The starting design is a helical minibinder of 93 residues, set against a DUF1330 domain-containing protein from Pseudomonadota.

Target sequence: MPAYVIGEVKILKPDELGAYGRMVAEAVARYGGRYLARGAEPFVFEGGPAHNVLLIEFPDGETARKWYASPEYQAAKKLREGKTNLRLCVIEP

Starting binder sequence: GPSPEEKIKTLEKMIEYFEKMSDKEFLELMKRMEKDPNVPSKDPELKKAADHINEAYNTVAYLRKKGKAKMDLSLKDKVIEYMKKRIEEFKKQ

Folding the sequences together gives this model.
């Protein structure tokens, strides 16, 4: 059963996120994930303004958790410190 | 972290890189990035510039969220204008 990583991202300093963007995409691919949405702007029906949406499909929840804990992702995560506001979670429907 | 001078040099190199693209080439690259974040890793011509391309895509997303850019032939000019604004901001630090 696929697992889905869901992110809500507010970009603060887009001109400082190039290396992060490359490294996170590489880490996702390394762990068999694929992007279904990457910074997409939601159309909001209710609940006030929303941030851009990140949606990544992984083969399963174990793999998604391995990706998050991976040295590759954790290195990328350091590069986005102070450059985004991010809520990141995983669901296994 | 990088000094203001290092950030300025990085932005100047990015401007040089993207100024070599036509408006049409830049727009098509951003449309490709919108569909597939791994475009640079799959194209030998783009791979060496992967950080630049990811930074440009994040800047496009940021500017579109703020209503300051659209996915049209003016896109490259808007991104370069933003990078030049950031250079001036770093010069004041």

The binder's third helix supplies most of the interface, lying along the target from Ile11 to Arg22 and also reaching its Arg38 and Glu41. The first and fourth helices bring positive side chains to an acidic target loop at Asp15 and Glu16, while a binder loop rests near target Ala25. All structures and binding effects described here are computed predictions, and none has been measured. Each design is compared with the parent, meaning the best design so far, and every change names a binder position.

What happens with Y57S, which replaces a third-helix tyrosine lying against target Arg38 with serine?

The change is predicted to be neutral, and the parent stays. Ser57 only grazes target Arg38. Since so much side chain can go without an evident cost, the ring probably contributes little on balance in this setting.

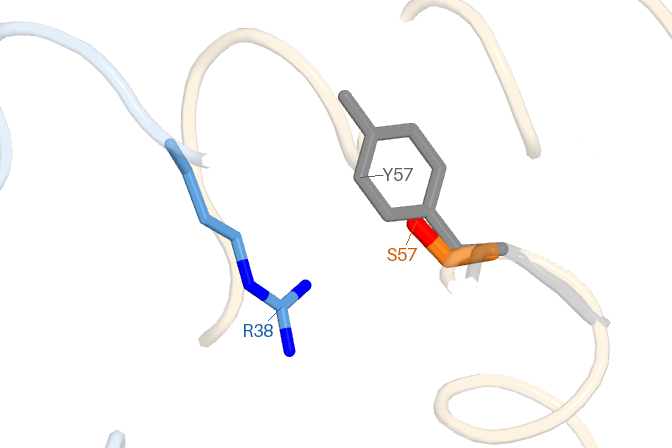
Y57S beside target Arg38, with the old side chain gray, the new one orange and target residues blue. Dashes in these pictures mark polar contacts in a single prediction; a bond that most other predictions lack is treated as absent in the text.

Binder Tyr62, on the same helix, rests on target Ile11 and Pro14. How does Y62R fare?

Predicted affinity falls sharply, and the binder can no longer be placed reliably on the target. Isoleucine and proline offer a nonpolar surface that suits an aromatic ring, so a flexible, charged arginine is probably a poor cover for it.

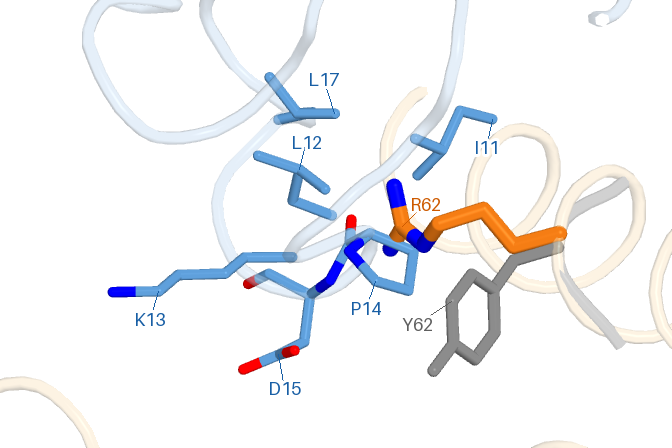
Y62R laid onto the parent's pose, with target Ile11, Pro14 and neighboring residues.

What does P37A do to the binder loop, where proline touches target Ala25, Tyr35 and Arg38?

Predicted affinity is about the same, so proline is retained. Ala37 still meets target Tyr35 and Arg38, though it no longer reaches Ala25. A small nonpolar side chain seems able to do most of the job here.

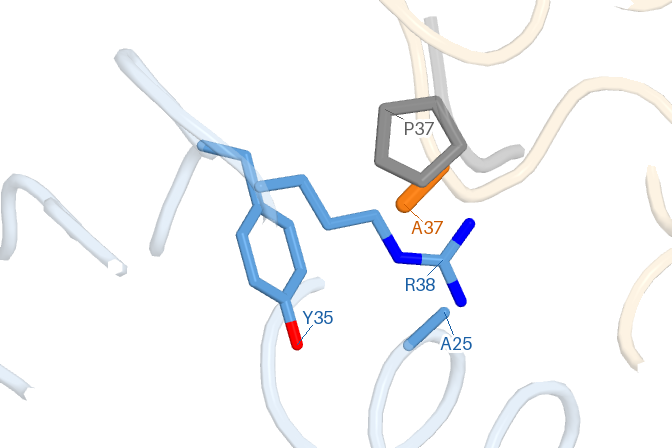
P37A with target Ala25, Tyr35 and Arg38.

Glu55, on the binder's third helix, lies against target Asp15, putting like charges close together. What comes of E55W?

This design is predicted to bind worse. Trp55 contacts target Asp15 and Gly18 and hydrogen-bonds to the Asp15 backbone. Those contacts do not explain the decline, but the cost of accommodating a large ring may outweigh any relief from charge repulsion.

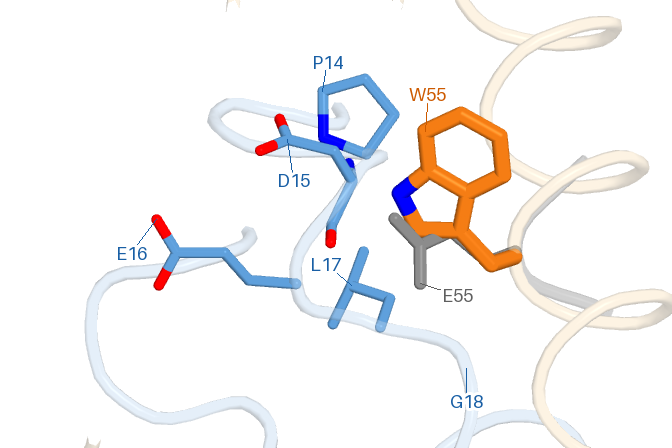
E55W beside the target stretch from Pro14 to Gly18.

How about Y82L, at a fourth-helix tyrosine that sits against target Pro14 and Asp15 and hydrogen-bonds to the latter?

The result is a much poorer predicted binder, with no dependable bound arrangement. Leucine is hydrophobic but has neither a flat ring nor a hydroxyl, so it probably cannot both cover the proline and bond to the aspartate.

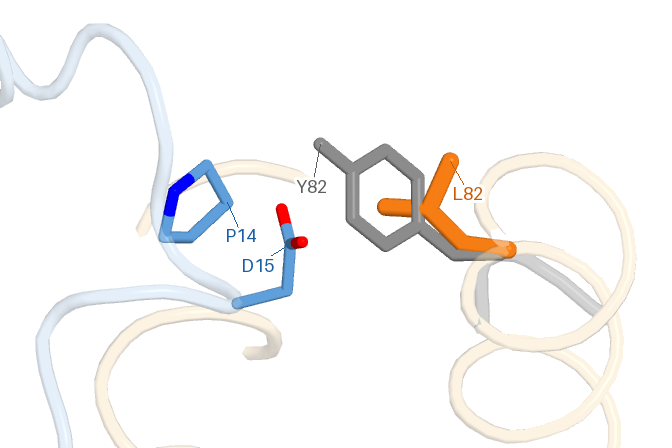
Y82L superimposed on the parent's pose, with target Pro14 and Asp15.

Lys7, on the binder's first helix, touches target Glu16 and forms a salt bridge with it. What is the effect of K7Y?

Predicted affinity is far lower. Tyr7 still contacts target Glu16, but a hydrogen bond replaces the salt bridge, and binder Lys65 loses its packing against target Glu41. A neutral hydrogen-bond donor appears to be an inadequate substitute for positive charge here.

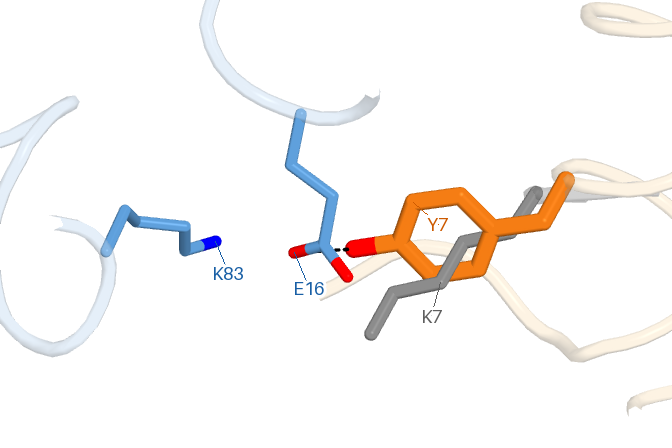
K7Y with target Glu16 and Lys83.

What if E55Y puts tyrosine in place of the binder glutamate next to target Asp15?

The change is predicted to be deleterious. Tyr55 lies against target Pro14 and Asp15, but other contacts give way. Binder Tyr82 loses its packing with target Asp15, binder Arg86 its salt bridge to target Glu16, and binder Lys65 its packing with target Glu41. The ring may crowd the side chains that hold the acidic loop.

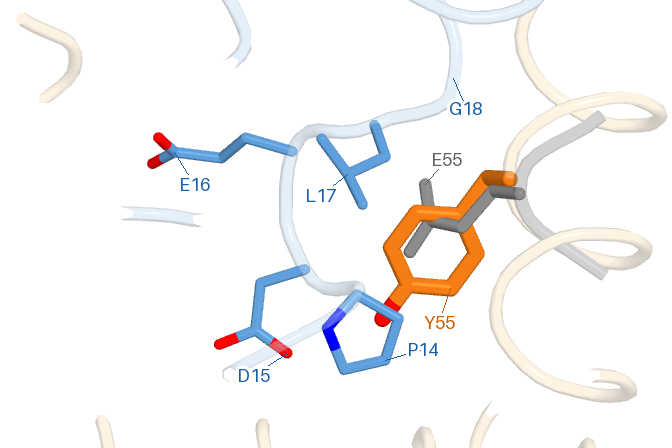
E55Y alongside target residues Pro14 through Gly18.

Ala61, on the binder's third helix, only just reaches target Ile11 and Asn52. Where does A61I lead?

Predicted affinity rises, and this design becomes the parent. Ile61 settles against target Ile11 and Gly39. The larger, branched side chain likely fills space that alanine leaves open, burying nonpolar surface without introducing a polar group that needs a partner.

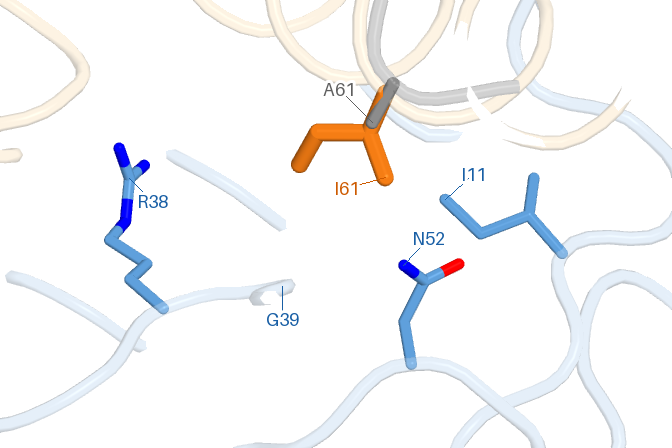
A61I among target Ile11, Arg38, Gly39 and Asn52.

With Ile61 in place, what follows from K7E, which reverses the charge of the lysine paired with target Glu16?

The design is predicted to bind far worse, and its position on the target becomes uncertain. Glutamate cannot keep the salt bridge and would be expected to repel target Glu16. Together with K7Y, this points to a need for positive charge at binder position 7.

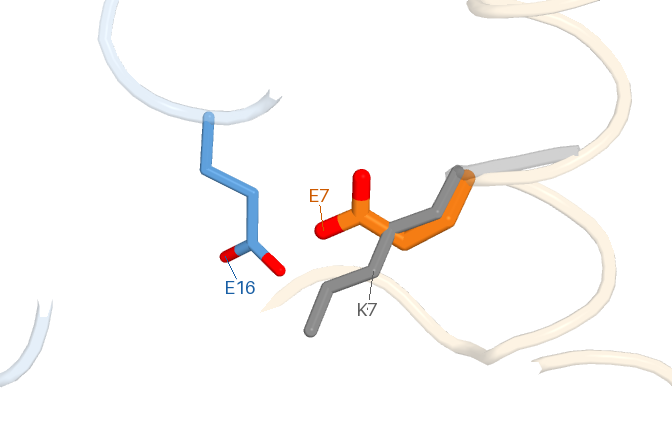
K7E placed on the parent's pose, next to target Glu16.

How does the binder loop respond to N38S, which shortens an asparagine resting on target Ala25?

Predicted affinity is lower than the parent's. Ser38 makes no consistent contact with the target, and the backbone hydrogen bond from binder Met33 to target Arg38 disappears. Serine may be too short to brace the loop against the target helix.

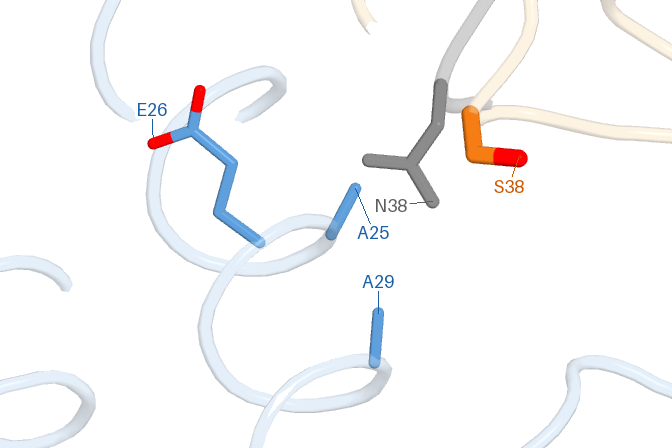
N38S near target Ala25, Glu26 and Ala29.

Lys65, on the binder's third helix, lies against target Glu41 in a salt bridge and hydrogen-bonds to the backbone of target Ala50. What does K65L do?

Predicted affinity hardly moves, and the parent keeps lysine. Leu65 gives up the polar bonds but touches target Glu41, Ala50, His51 and Asn52. Broader packing plausibly makes up for the lost charge pair.

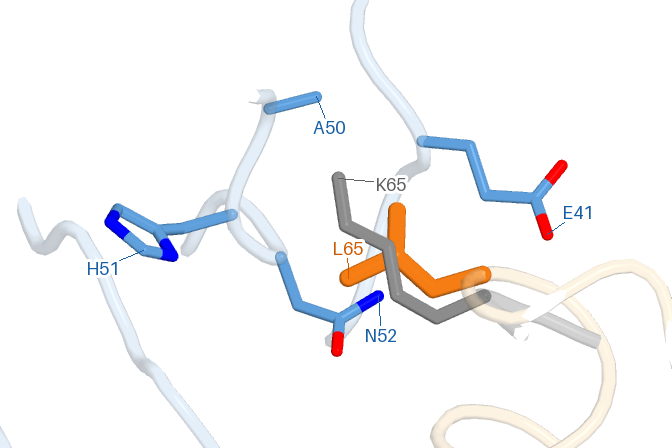
K65L with target Glu41, Ala50, His51 and Asn52.

And R86T, at a fourth-helix arginine that leans on target Asp15 and forms salt bridges to both Asp15 and Glu16?

This change is predicted to be strongly deleterious, and no trustworthy model of the complex emerges. Threonine is short and uncharged, so it presumably lacks both the reach and the attraction that let arginine engage neighboring acids at once.

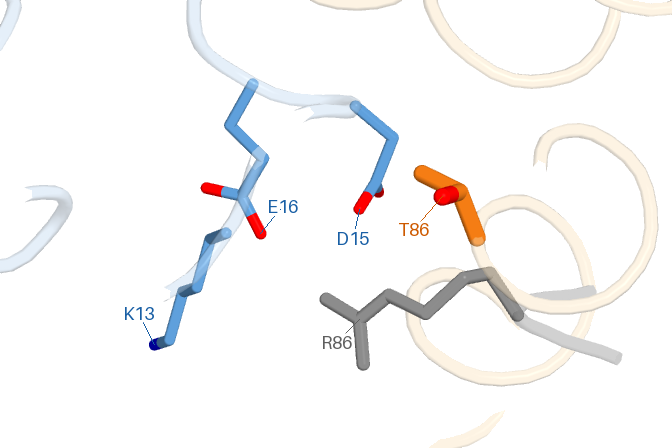
R86T overlaid on the parent's pose, with target Lys13, Asp15 and Glu16.

What about N38D, which gives the binder loop residue touching target Ala25 a negative charge at nearly the same size?

The design is predicted to bind about as well as the parent and is not carried forward. Asp38 only brushes target Ala25, Glu26 and Ala29. Binder Ser41 gains a hydrogen bond to target Glu26, binder Asn58 and Ile61 reach target Ile11 and Asn52 respectively, and the charge of binder Glu55 is no longer close to target Asp15. However, binder Met33 and Tyr82 lose their hydrogen bonds to the target. These shifts may roughly cancel.

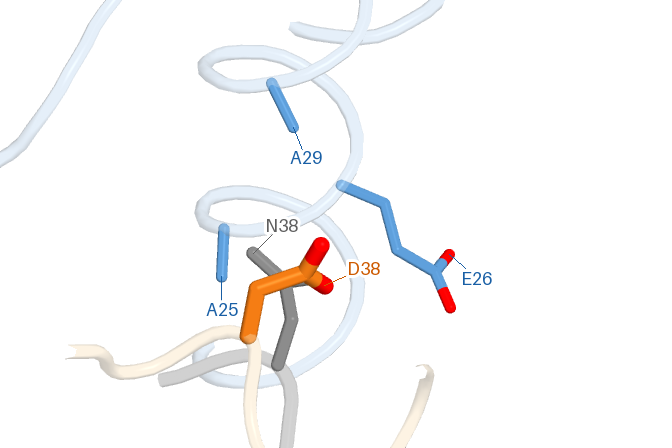
N38D beside target Ala25, Glu26 and Ala29.

How does P37F turn out, with phenylalanine replacing the loop proline that meets target Ala25, Tyr35 and Arg38?

It gives a poorer predicted binder. Phe37 touches only target Arg38. Although binder Asn58 picks up target Ile11, binder Met33 loses its hydrogen bond, and binder Asn38 and Asn54 come away from target Ala25 and Arg22 respectively. Since alanine is tolerated here, the likely problem is bulk that displaces the loop.

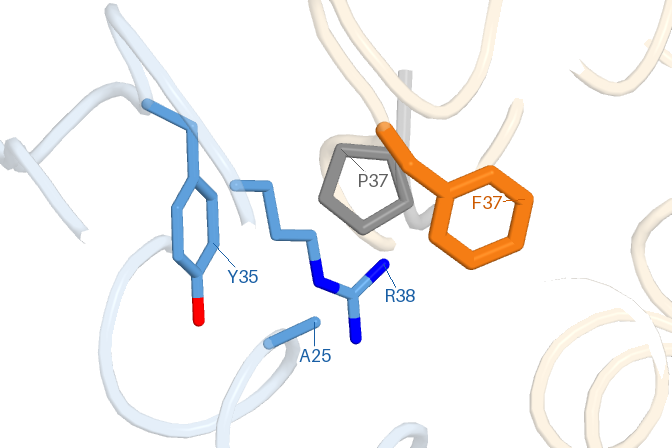
P37F next to target Ala25, Tyr35 and Arg38.

What results from Y82G, which removes the side chain that covers target Pro14 and Asp15 and hydrogen-bonds to that aspartate?

Predicted affinity falls steeply, leaving no reliable picture of how the binder sits. Glycine offers no replacement for the ring or hydroxyl and may also loosen the fourth helix. Because helix-friendly leucine fares badly too, the lost tyrosine contacts are the likelier common cause.

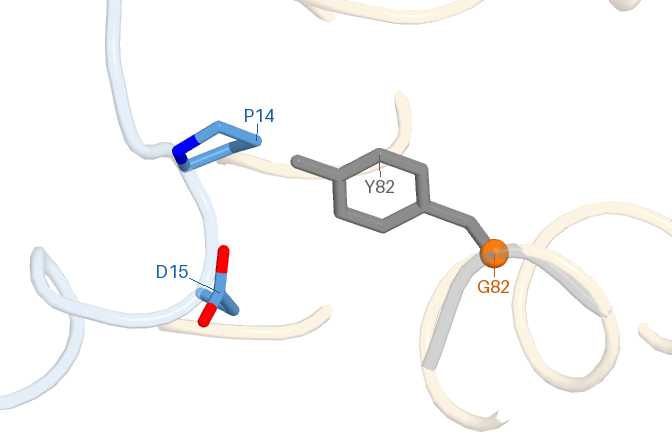
Y82G mapped onto the parent's pose, with target Pro14 and Asp15.

What does Y57S do in the parent carrying Ile61, where the tyrosine still lies against target Arg38?

Here it is predicted to be beneficial, and Ser57 joins Ile61 in the new parent. The serine hydrogen-bonds to target Arg38, and binder Asn38 gains a hydrogen bond to the backbone of target Ala25. Binder Asn58 loses contact with target Pro14, while the charge of binder Glu55 no longer sits close to target Asp15. Positions 57 and 61 are about one helical turn apart, so isoleucine may alter the local fit enough for serine to bond. The earlier neutral result suggests that the benefit depends on this neighbor.

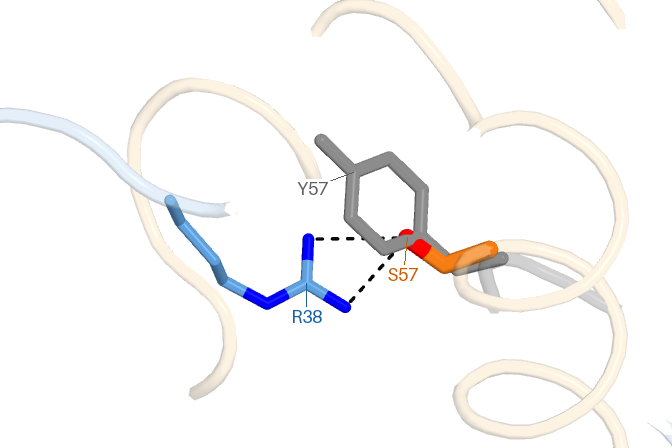
Y57S in the Ile61 parent, with target Arg38.

Binder Glu55 still touches target Asp15 in this parent. How does E55A compare?

Predicted affinity is much higher, and the change is carried forward. Ala55 keeps the contact with target Asp15. Binder Lys7, Leu11 and Asn58 gain packing against target Glu16, Asp15 and Pro14 respectively, though Asn58 loses its hydrogen bond to the backbone of target Leu17. Tryptophan and tyrosine also remove the negative charge, yet both lower predicted affinity in the starting design. Small size therefore seems important, probably letting the target loop nestle closer to the binder.

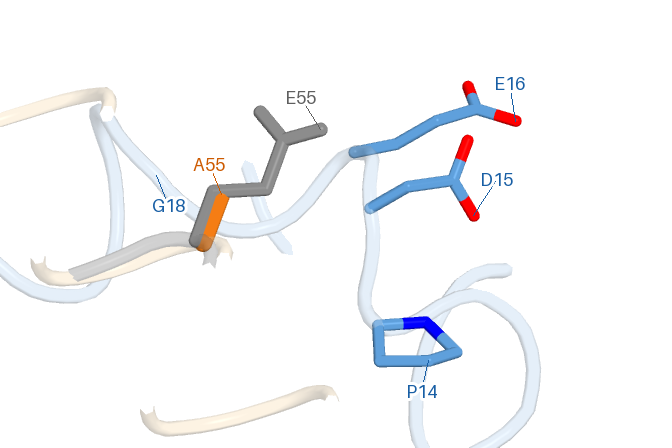
E55A with target Pro14, Asp15, Glu16 and Gly18.

What is the effect of N58F, at a third-helix asparagine lying against target Pro14 and Leu17?

Predicted affinity is essentially unchanged, so asparagine stays. Phe58 keeps those contacts and extends to target Tyr20 and Gly21. The contacts alone do not explain why this wider footprint brings no gain.

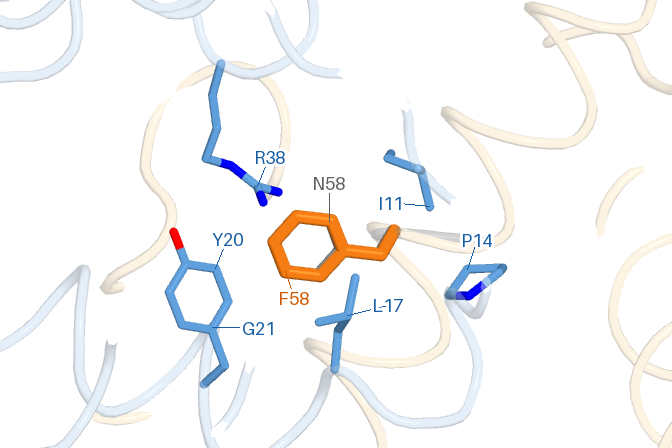
N58F among target Pro14, Leu17, Tyr20, Gly21 and nearby residues.

Which design is best overall?

It is Y57S+A61I+E55A, which is predicted to bind far better than the start and has a confidently modelled interface.

Final binder sequence: GPSPEEKIKTLEKMIEYFEKMSDKEFLELMKRMEKDPNVPSKDPELKKAADHINAASNTVIYLRKKGKAKMDLSLKDKVIEYMKKRIEEFKKQ

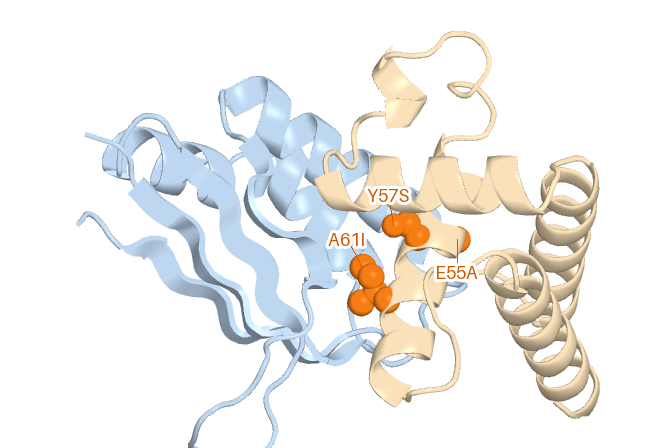
The whole final complex, with the target pale blue, the binder pale orange and the side chains changed by Y57S+A61I+E55A as orange spheres.

What does this target want from a binder?

The predictions favor close engagement of the target loop from Pro14 to Glu16. Binder Lys7 and Arg86 supply long, positive side chains for its acids, Tyr82 supplies a ring and a hydrogen bond, and Tyr62 covers target Ile11 and Pro14. Every replacement tried at these positions carries a large predicted cost.

Along the binder's third helix, the predictions favor small, uncharged alanine at 55, branched nonpolar isoleucine at 61 and, with that isoleucine present, serine at 57 to bond with target Arg38. Binder Ala50, Asp51 and Asn54 also meet the target around Arg22, but their importance is untested. There is some freedom at binder positions 58 and 65, which accept phenylalanine and leucine respectively. The binder loop does best with compact proline or alanine at 37, and asparagine or similarly sized aspartate at 38.

The predictions argue against large rings at binder positions 37 and 55, shortening 38 to serine, giving up the tyrosines at 62 and 82, and removing or reversing the positive charges that face the target's acidic loop.